# Side-chain changes in a minibinder for a MerR family regulator

The target is a MerR family transcriptional regulator from Clostridium ljungdahlii.

Target sequence: MDESKELYQIGKVSKICNIPIKTLRYYDEIKLLIPRKIDPDSNYRYYSNDQLALVLVIKHFKEAGFSLKEIKVLLGRENLEYNTRKINEKCIEIDNKINDLKMLKQKLQFFIKESKRKRKKIRILKLR

Starting binder: MSREERIERLLEKIERRLSEEGVEDRAEILEFVRRMLQRAKDEEQIKVALKAIRFLFKKFFGIDVKVLDEV

All structures and binding outcomes here are computed predictions, and none comes from an assay.

## Mutant 1

In the binder's third helix, changing leucine 56 to threonine and lysine 59 to arginine leaves predicted affinity about the same. Leu56 lies against target Val57 and Phe61, whereas threonine only grazes Val57. Lys59 hydrogen-bonds to the backbone of target Leu74, while arginine bonds to that of Leu75 and Arg77 and also touches Glu78. A gain at one position may offset a loss at the other. The starting binder remains the working design.

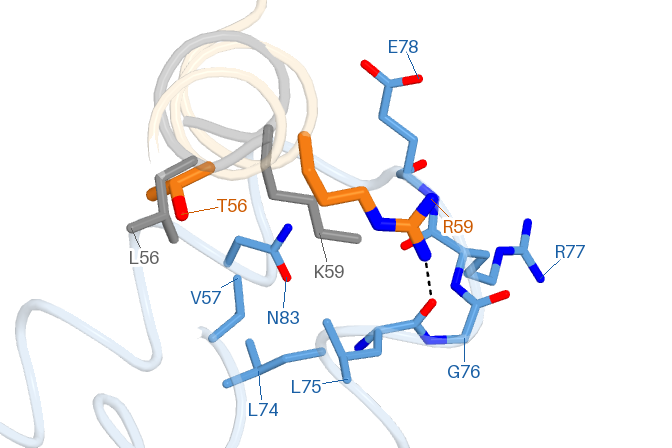
Leucine 56 to threonine and lysine 59 to arginine near target Val57, Leu75 and Arg77, with old side chains gray, new ones orange and target residues blue. Throughout, dashed lines are the polar contacts of just the one model drawn; the text follows the consensus of the predictions, so the two can differ.

## Mutant 2

Alanine 52 to valine with lysine 59 to glutamate is strongly disfavored by the calculation. No reliable binding pose emerges, so the explanation rests on the old contacts. Binder Ala52 sits against target Ala53 and Leu56, where valine may be too bulky, and glutamate cannot donate lysine's hydrogen bond to the target backbone. Either could be responsible.

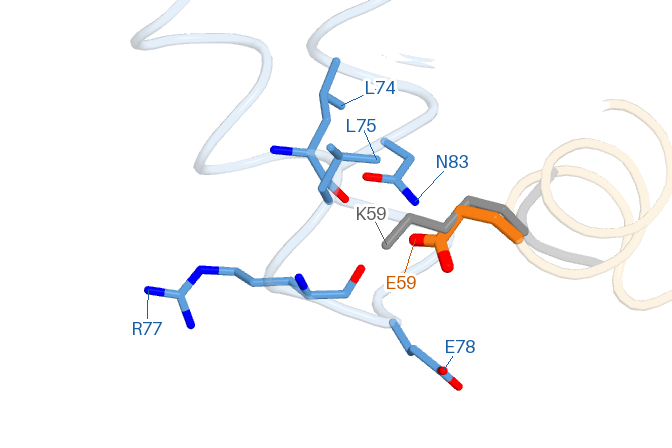
Lysine 59 to glutamate, overlaid on the earlier design's pose, beside target Leu74, Leu75 and Glu78.

## Mutant 3

Changing alanine 52 to glycine and lysine 59 to alanine is predicted to diminish binding sharply. Again the binder cannot be placed with confidence. Glycine removes the methyl group facing target Ala53 and Leu56 and tends to loosen a helix, while alanine cannot replace lysine's hydrogen bond. Their effects cannot be separated.

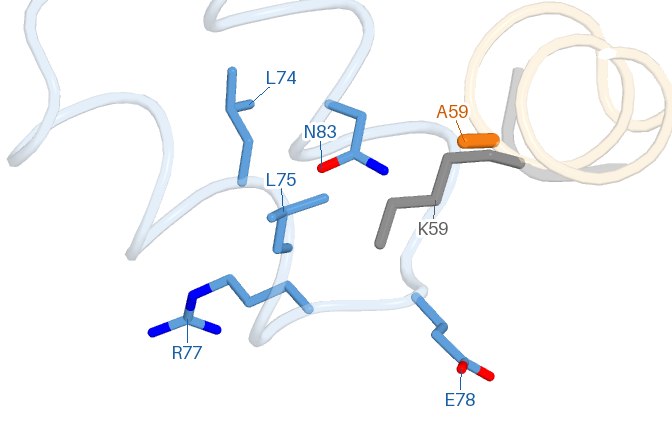
Lysine 59 to alanine near target Leu74, Leu75 and Glu78.

## Mutant 4

With phenylalanine 32 to methionine, in the binder's second helix, predicted affinity is essentially unchanged. Neither side chain makes a consistent target contact in this background, which may explain the indifference. The working design keeps phenylalanine.

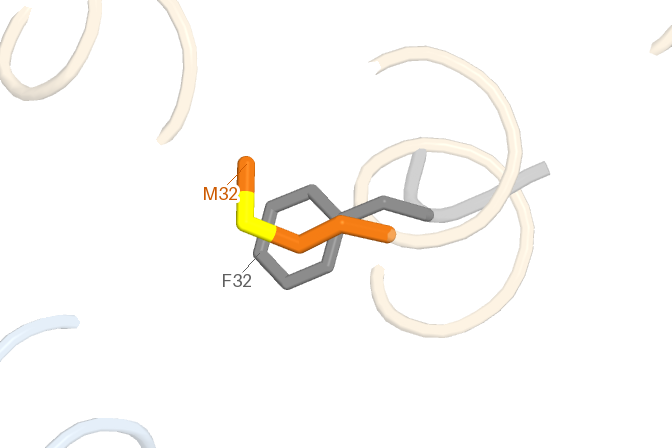
Phenylalanine 32 to methionine, with no target residue near enough to draw.

## Mutant 5

Aspartate 25 to alanine together with methionine 36 to isoleucine is predicted to boost binding. Binder position 25, in a loop, has no stable target contact before or after. Ile36, in the second helix, rests on target His60 as methionine did, and binder Phe32 now reaches that histidine too. The shorter, branched side chain may let the helix settle differently, though removing the loop's charge could also matter. This mutant becomes the working design.

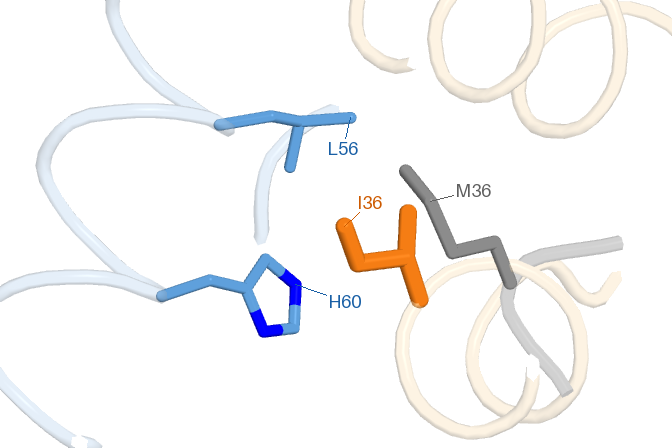
Methionine 36 to isoleucine beside target Leu56 and His60.

## Mutant 6

Predicted affinity increases on changing phenylalanine 32 to methionine and phenylalanine 55 to tyrosine. Met32 preserves the phenylalanine's contacts with target His60 and Phe61. In the third helix, Tyr55 keeps target Leu54 and Leu75 but loses Val57, and binder Gln45 recovers a hydrogen bond to the backbone of target Ile16 that mutant 5 had lost. Mutant 4 might suggest crediting the tyrosine, but position 32 has since joined the interface, so the question stays open. Both changes are carried forward.

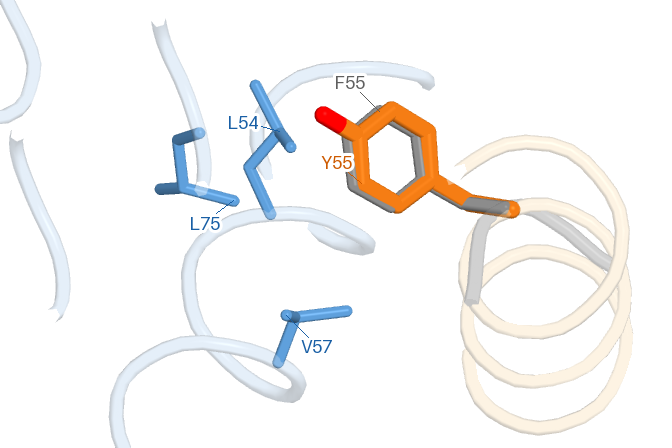
Phenylalanine 55 to tyrosine with target Leu54, Val57 and Leu75.

## Mutant 7

The pairing of glutamate 28 to tyrosine and methionine 32 to tryptophan is computed to be unfavorable. Binder Glu28, in the second helix, touches target Cys91 and Asp95 despite sharing the aspartate's charge, whereas tyrosine finds no lasting contact. Trp32 retains target Phe61 but loses His60. Both larger rings engage less of the target, which plausibly explains the decline.

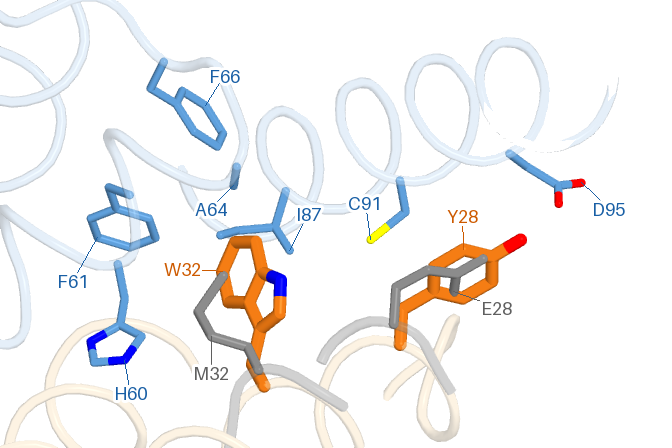
Methionine 32 to tryptophan and glutamate 28 to tyrosine, with target His60, Phe61, Cys91 and Asp95.

## Mutant 8

For arginine 26 to lysine with glutamate 28 to arginine, predicted affinity is lower. The binder's loop residue Arg26 lies on target Cys91 and forms a salt bridge with Asp95, and lysine holds neither contact. Arg28 takes up both, replacing a like-charge pairing with an attractive one. That looks sensible, but the salt bridge may simply be better made from position 26.

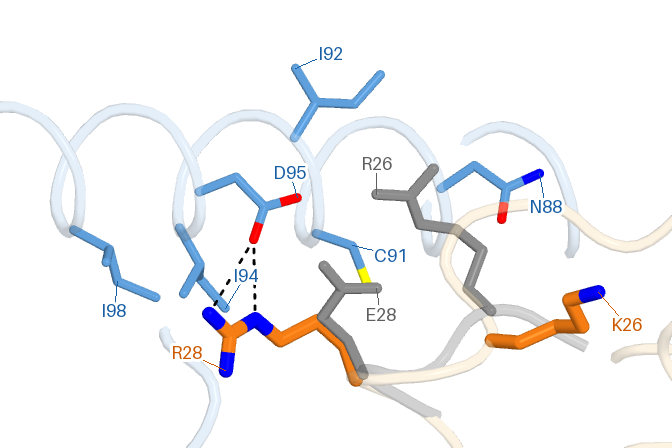
Glutamate 28 to arginine and arginine 26 to lysine near target Cys91 and Asp95.

## Mutant 9

The calculation disfavors glutamate 24 to arginine. This binder loop position has no persistent contact with the target in either form, so the contacts do not explain the result.

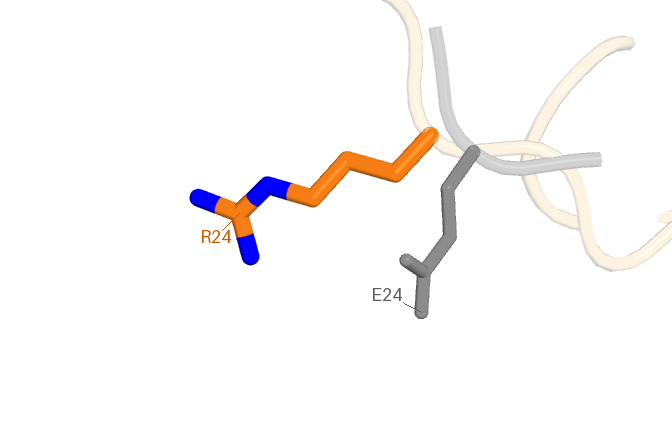
Glutamate 24 to arginine, with no target residue within drawing range.

## Mutant 10

Arginine 6 to lysine makes no appreciable difference to predicted affinity. The change conserves the charge at a position in the binder's first helix that does not engage the target. Mutant 6 remains the working design.

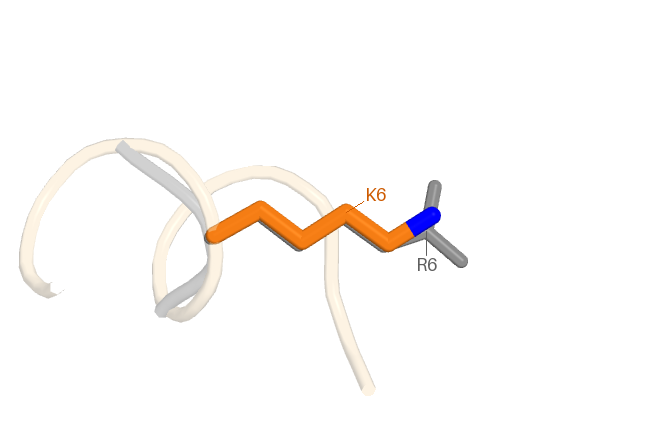
Arginine 6 to lysine, too far from the target for any of its residues to appear.

## Mutant 11

Predicted affinity decreases steeply with glutamate 28 to arginine and valine 48 to tryptophan. Binder Arg28 makes a salt bridge with target Asp95 and a hydrogen bond to Asn88. Val48, in the third helix, fits against target Leu52 and Leu56, whereas tryptophan leaves Leu56 and spreads over Tyr8, Ile16, Asn49 and Leu52.

Despite these new contacts, binder Met32 loses target His60, and the hydrogen bonds from binder Arg39 to that histidine and from Gln45 to target Ile16 disappear. The large ring may be displacing the binder, although Arg28 is not cleared of a part.

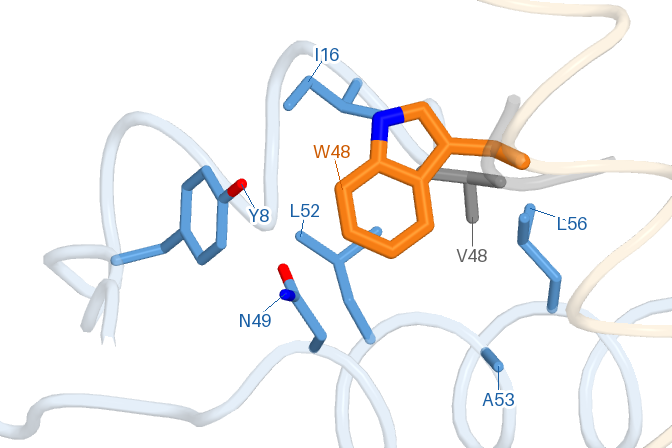
Valine 48 to tryptophan among target Tyr8, Ile16, Asn49, Leu52 and Leu56.

## Mutant 12

Changing methionine 32 to histidine is predicted to diminish binding. Methionine covers target His60 and Phe61, while histidine only brushes His60. Binder Glu28 also loses target Cys91, and binder Gln45 its backbone hydrogen bond. This single change suggests that the patch prefers a nonpolar side chain to a polar ring.

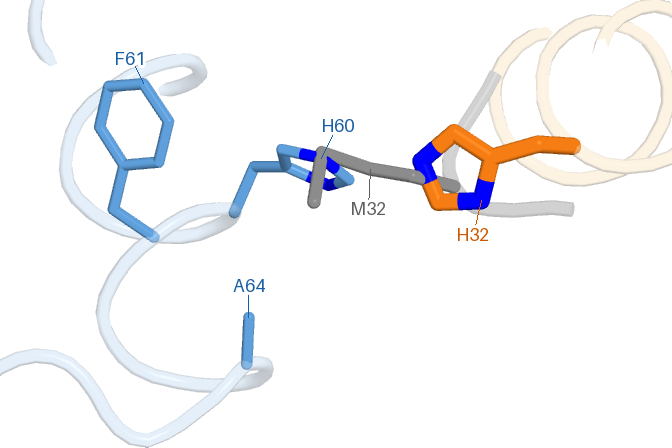
Methionine 32 to histidine near target His60, Phe61 and Ala64.

## Mutant 13

Phenylalanine 61 to alanine, in the binder's third helix, is computed to be unfavorable. Both residues make only glancing contact with target Leu80, so direct packing explains little. Binder Lys51 loses touch with target Ala53, hinting that the ring may help to hold the helix in place.

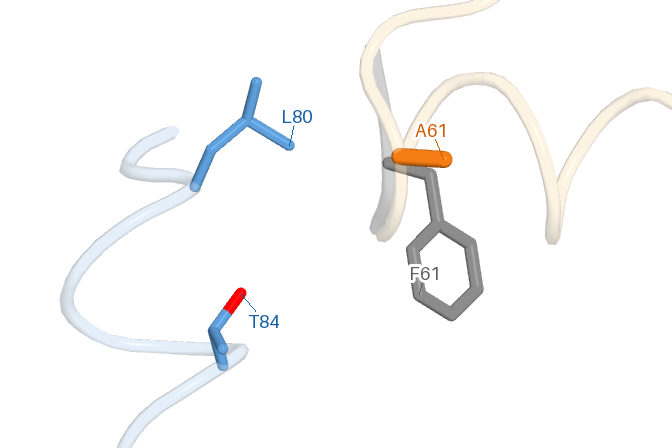
Phenylalanine 61 to alanine near target Leu80 and Thr84.

## Mutant 14

With isoleucine 36 to glutamine and lysine 59 to serine, predicted affinity is far lower. Binder Gln36 hydrogen-bonds to target His60 in place of isoleucine's nonpolar contact. In the working design, binder Lys59 bonds to the backbone of target Leu75 and Arg77 and forms a salt bridge with Glu78. Serine gives all this up, making only a backbone hydrogen bond to target Asn83. Binder Met32 also comes away from target His60 and Phe61. Losing the long cation is a likely cause, though it is not isolated here.

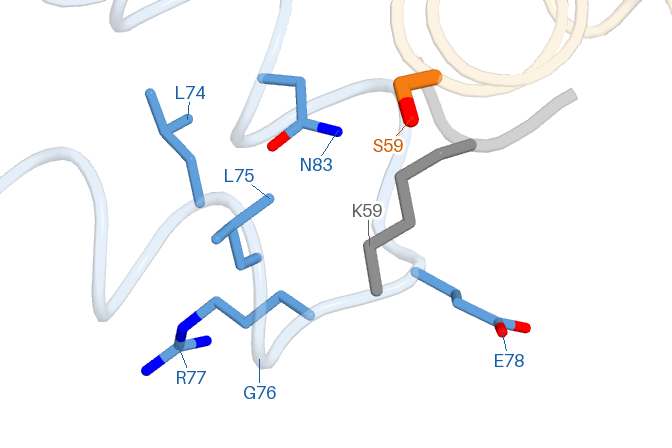
Lysine 59 to serine with target Leu75, Arg77, Glu78 and Asn83.

## Mutant 15

Arginine 35 to threonine plus glutamate 44 to alanine leaves predicted affinity roughly level. In the second helix, Thr35 sits more fully on target His60 than arginine does. In the third, Ala44 forfeits glutamate's salt bridge with target Lys12 and most of its contact with Ile16. Either that salt bridge is worth little or the threonine compensates. Neither change is kept.

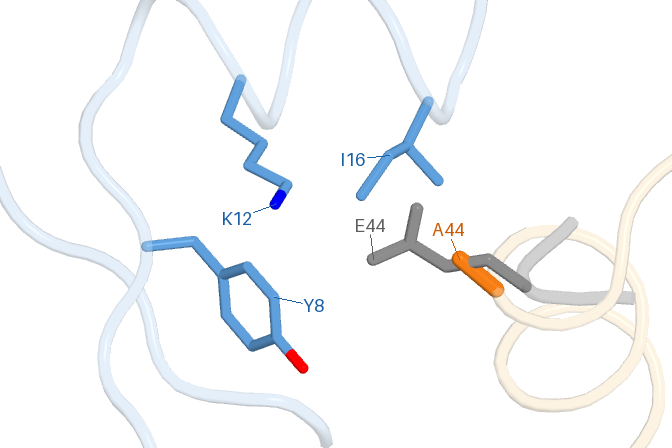
Glutamate 44 to alanine near target Tyr8, Lys12 and Ile16.

## Mutant 16

Leucine 56 to isoleucine is favored by the calculation. The binder's new side chain meets the same target residues, Val57 and Phe61, and binder Arg35 now rests on target His60. Since size and nonpolar character are conserved, a better-fitting shape is the likely reason. This mutant becomes the working design.

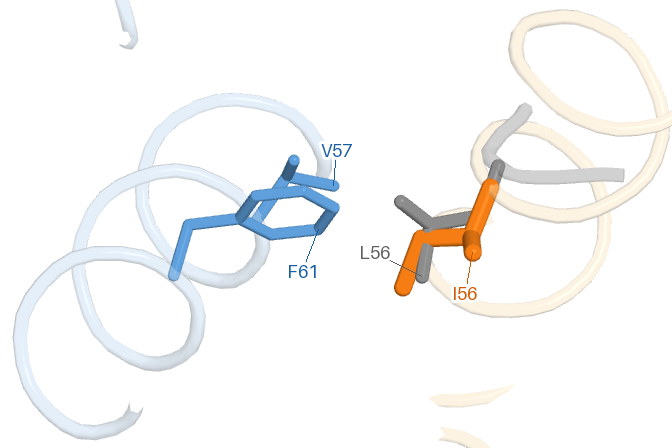
Leucine 56 to isoleucine against target Val57 and Phe61.

## Mutant 17

Glutamine 45 to phenylalanine is computed to be highly unfavorable. Gln45, in the binder's third helix, hydrogen-bonds to the backbone of target Ile16, and the ring trades this for contact with target Ile16 and Leu56. Farther away, binder Met32 loses target His60 and Phe61, and binder Arg26 its salt bridge with target Asp95. The hydrogen bond is also absent in mutant 5, which fares well, so added bulk shifting the binder may be the larger problem.

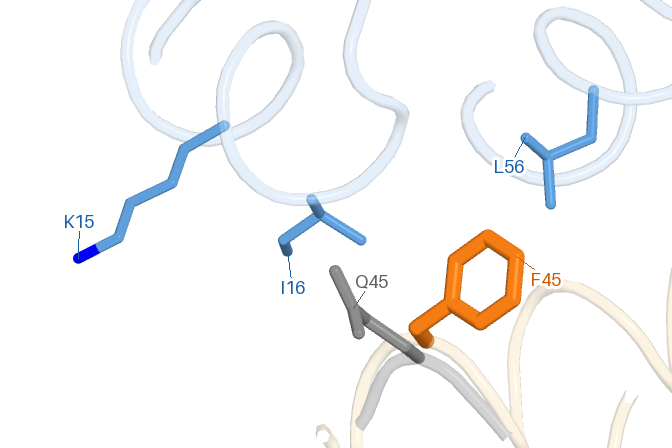
Glutamine 45 to phenylalanine beside target Lys15, Ile16 and Leu56.

## Mutant 18

The calculation is neutral toward lysine 58 to methionine. Either side chain at this position in the binder's third helix only skims target Leu80, so the charge seems to matter little. Lysine is retained.

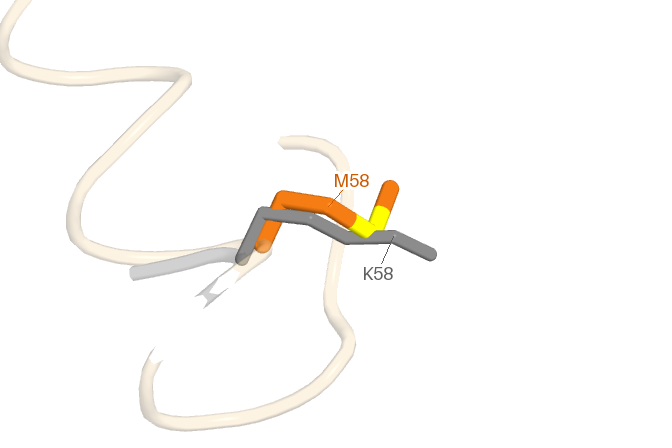
Lysine 58 to methionine, with no target residue close enough to show.

## The final design and what the target wants

Mutant 16 is the best design overall, with a confidently modelled interface and much higher predicted affinity than the start. It carries aspartate 25 to alanine, phenylalanine 32 to methionine, methionine 36 to isoleucine, phenylalanine 55 to tyrosine and leucine 56 to isoleucine.

Final binder: MSREERIERLLEKIERRLSEEGVEARAEILEMVRRILQRAKDEEQIKVALKAIRYIFKKFFGIDVKVLDEV

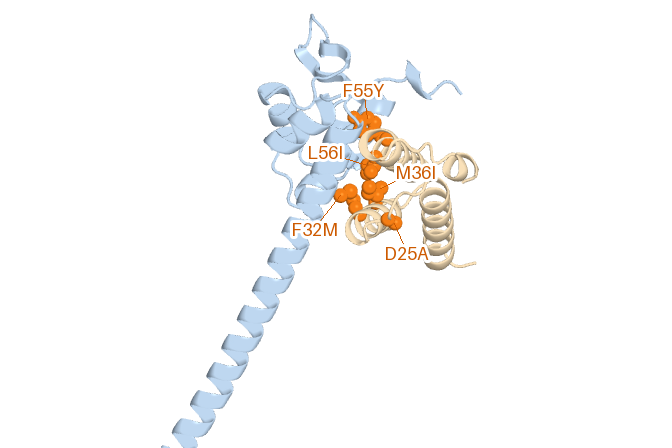
The whole final complex, with the target pale blue, the binder pale orange and the side chains that differ from the start as orange spheres.

The predictions favor a third helix with closely fitted, mostly nonpolar side chains. Compact Val48 and Ala52 face target Leu52, Ala53 and Leu56. Binder Tyr55 covers target Leu54, Val57 and Leu75, and binder Ile56 is preferred over leucine against target Val57 and Phe61. Binder Phe60, never varied, lies on target Phe61, Leu74 and Ile87, and binder Phe61 is worth keeping despite its slight contact. On the second helix, the favored designs have nonpolar residues of moderate size, Met32 and Ile36, at target His60.

Around this core, the predictions favor binder Gln45 by the backbone of target Ile16, Arg26 by target Asp95, and Glu24 over arginine in the loop. Binder position 59 appears to need a long, positive side chain for the target's Leu75 to Glu78 stretch, since every mutant lacking one fares much worse, though always with a second change present.

The calculations argue against large rings at binder positions 45 and probably 48, and against histidine at 32. New contacts in these mutants are no guarantee of higher predicted affinity, especially when they come at the cost of Met32's hold on target His60.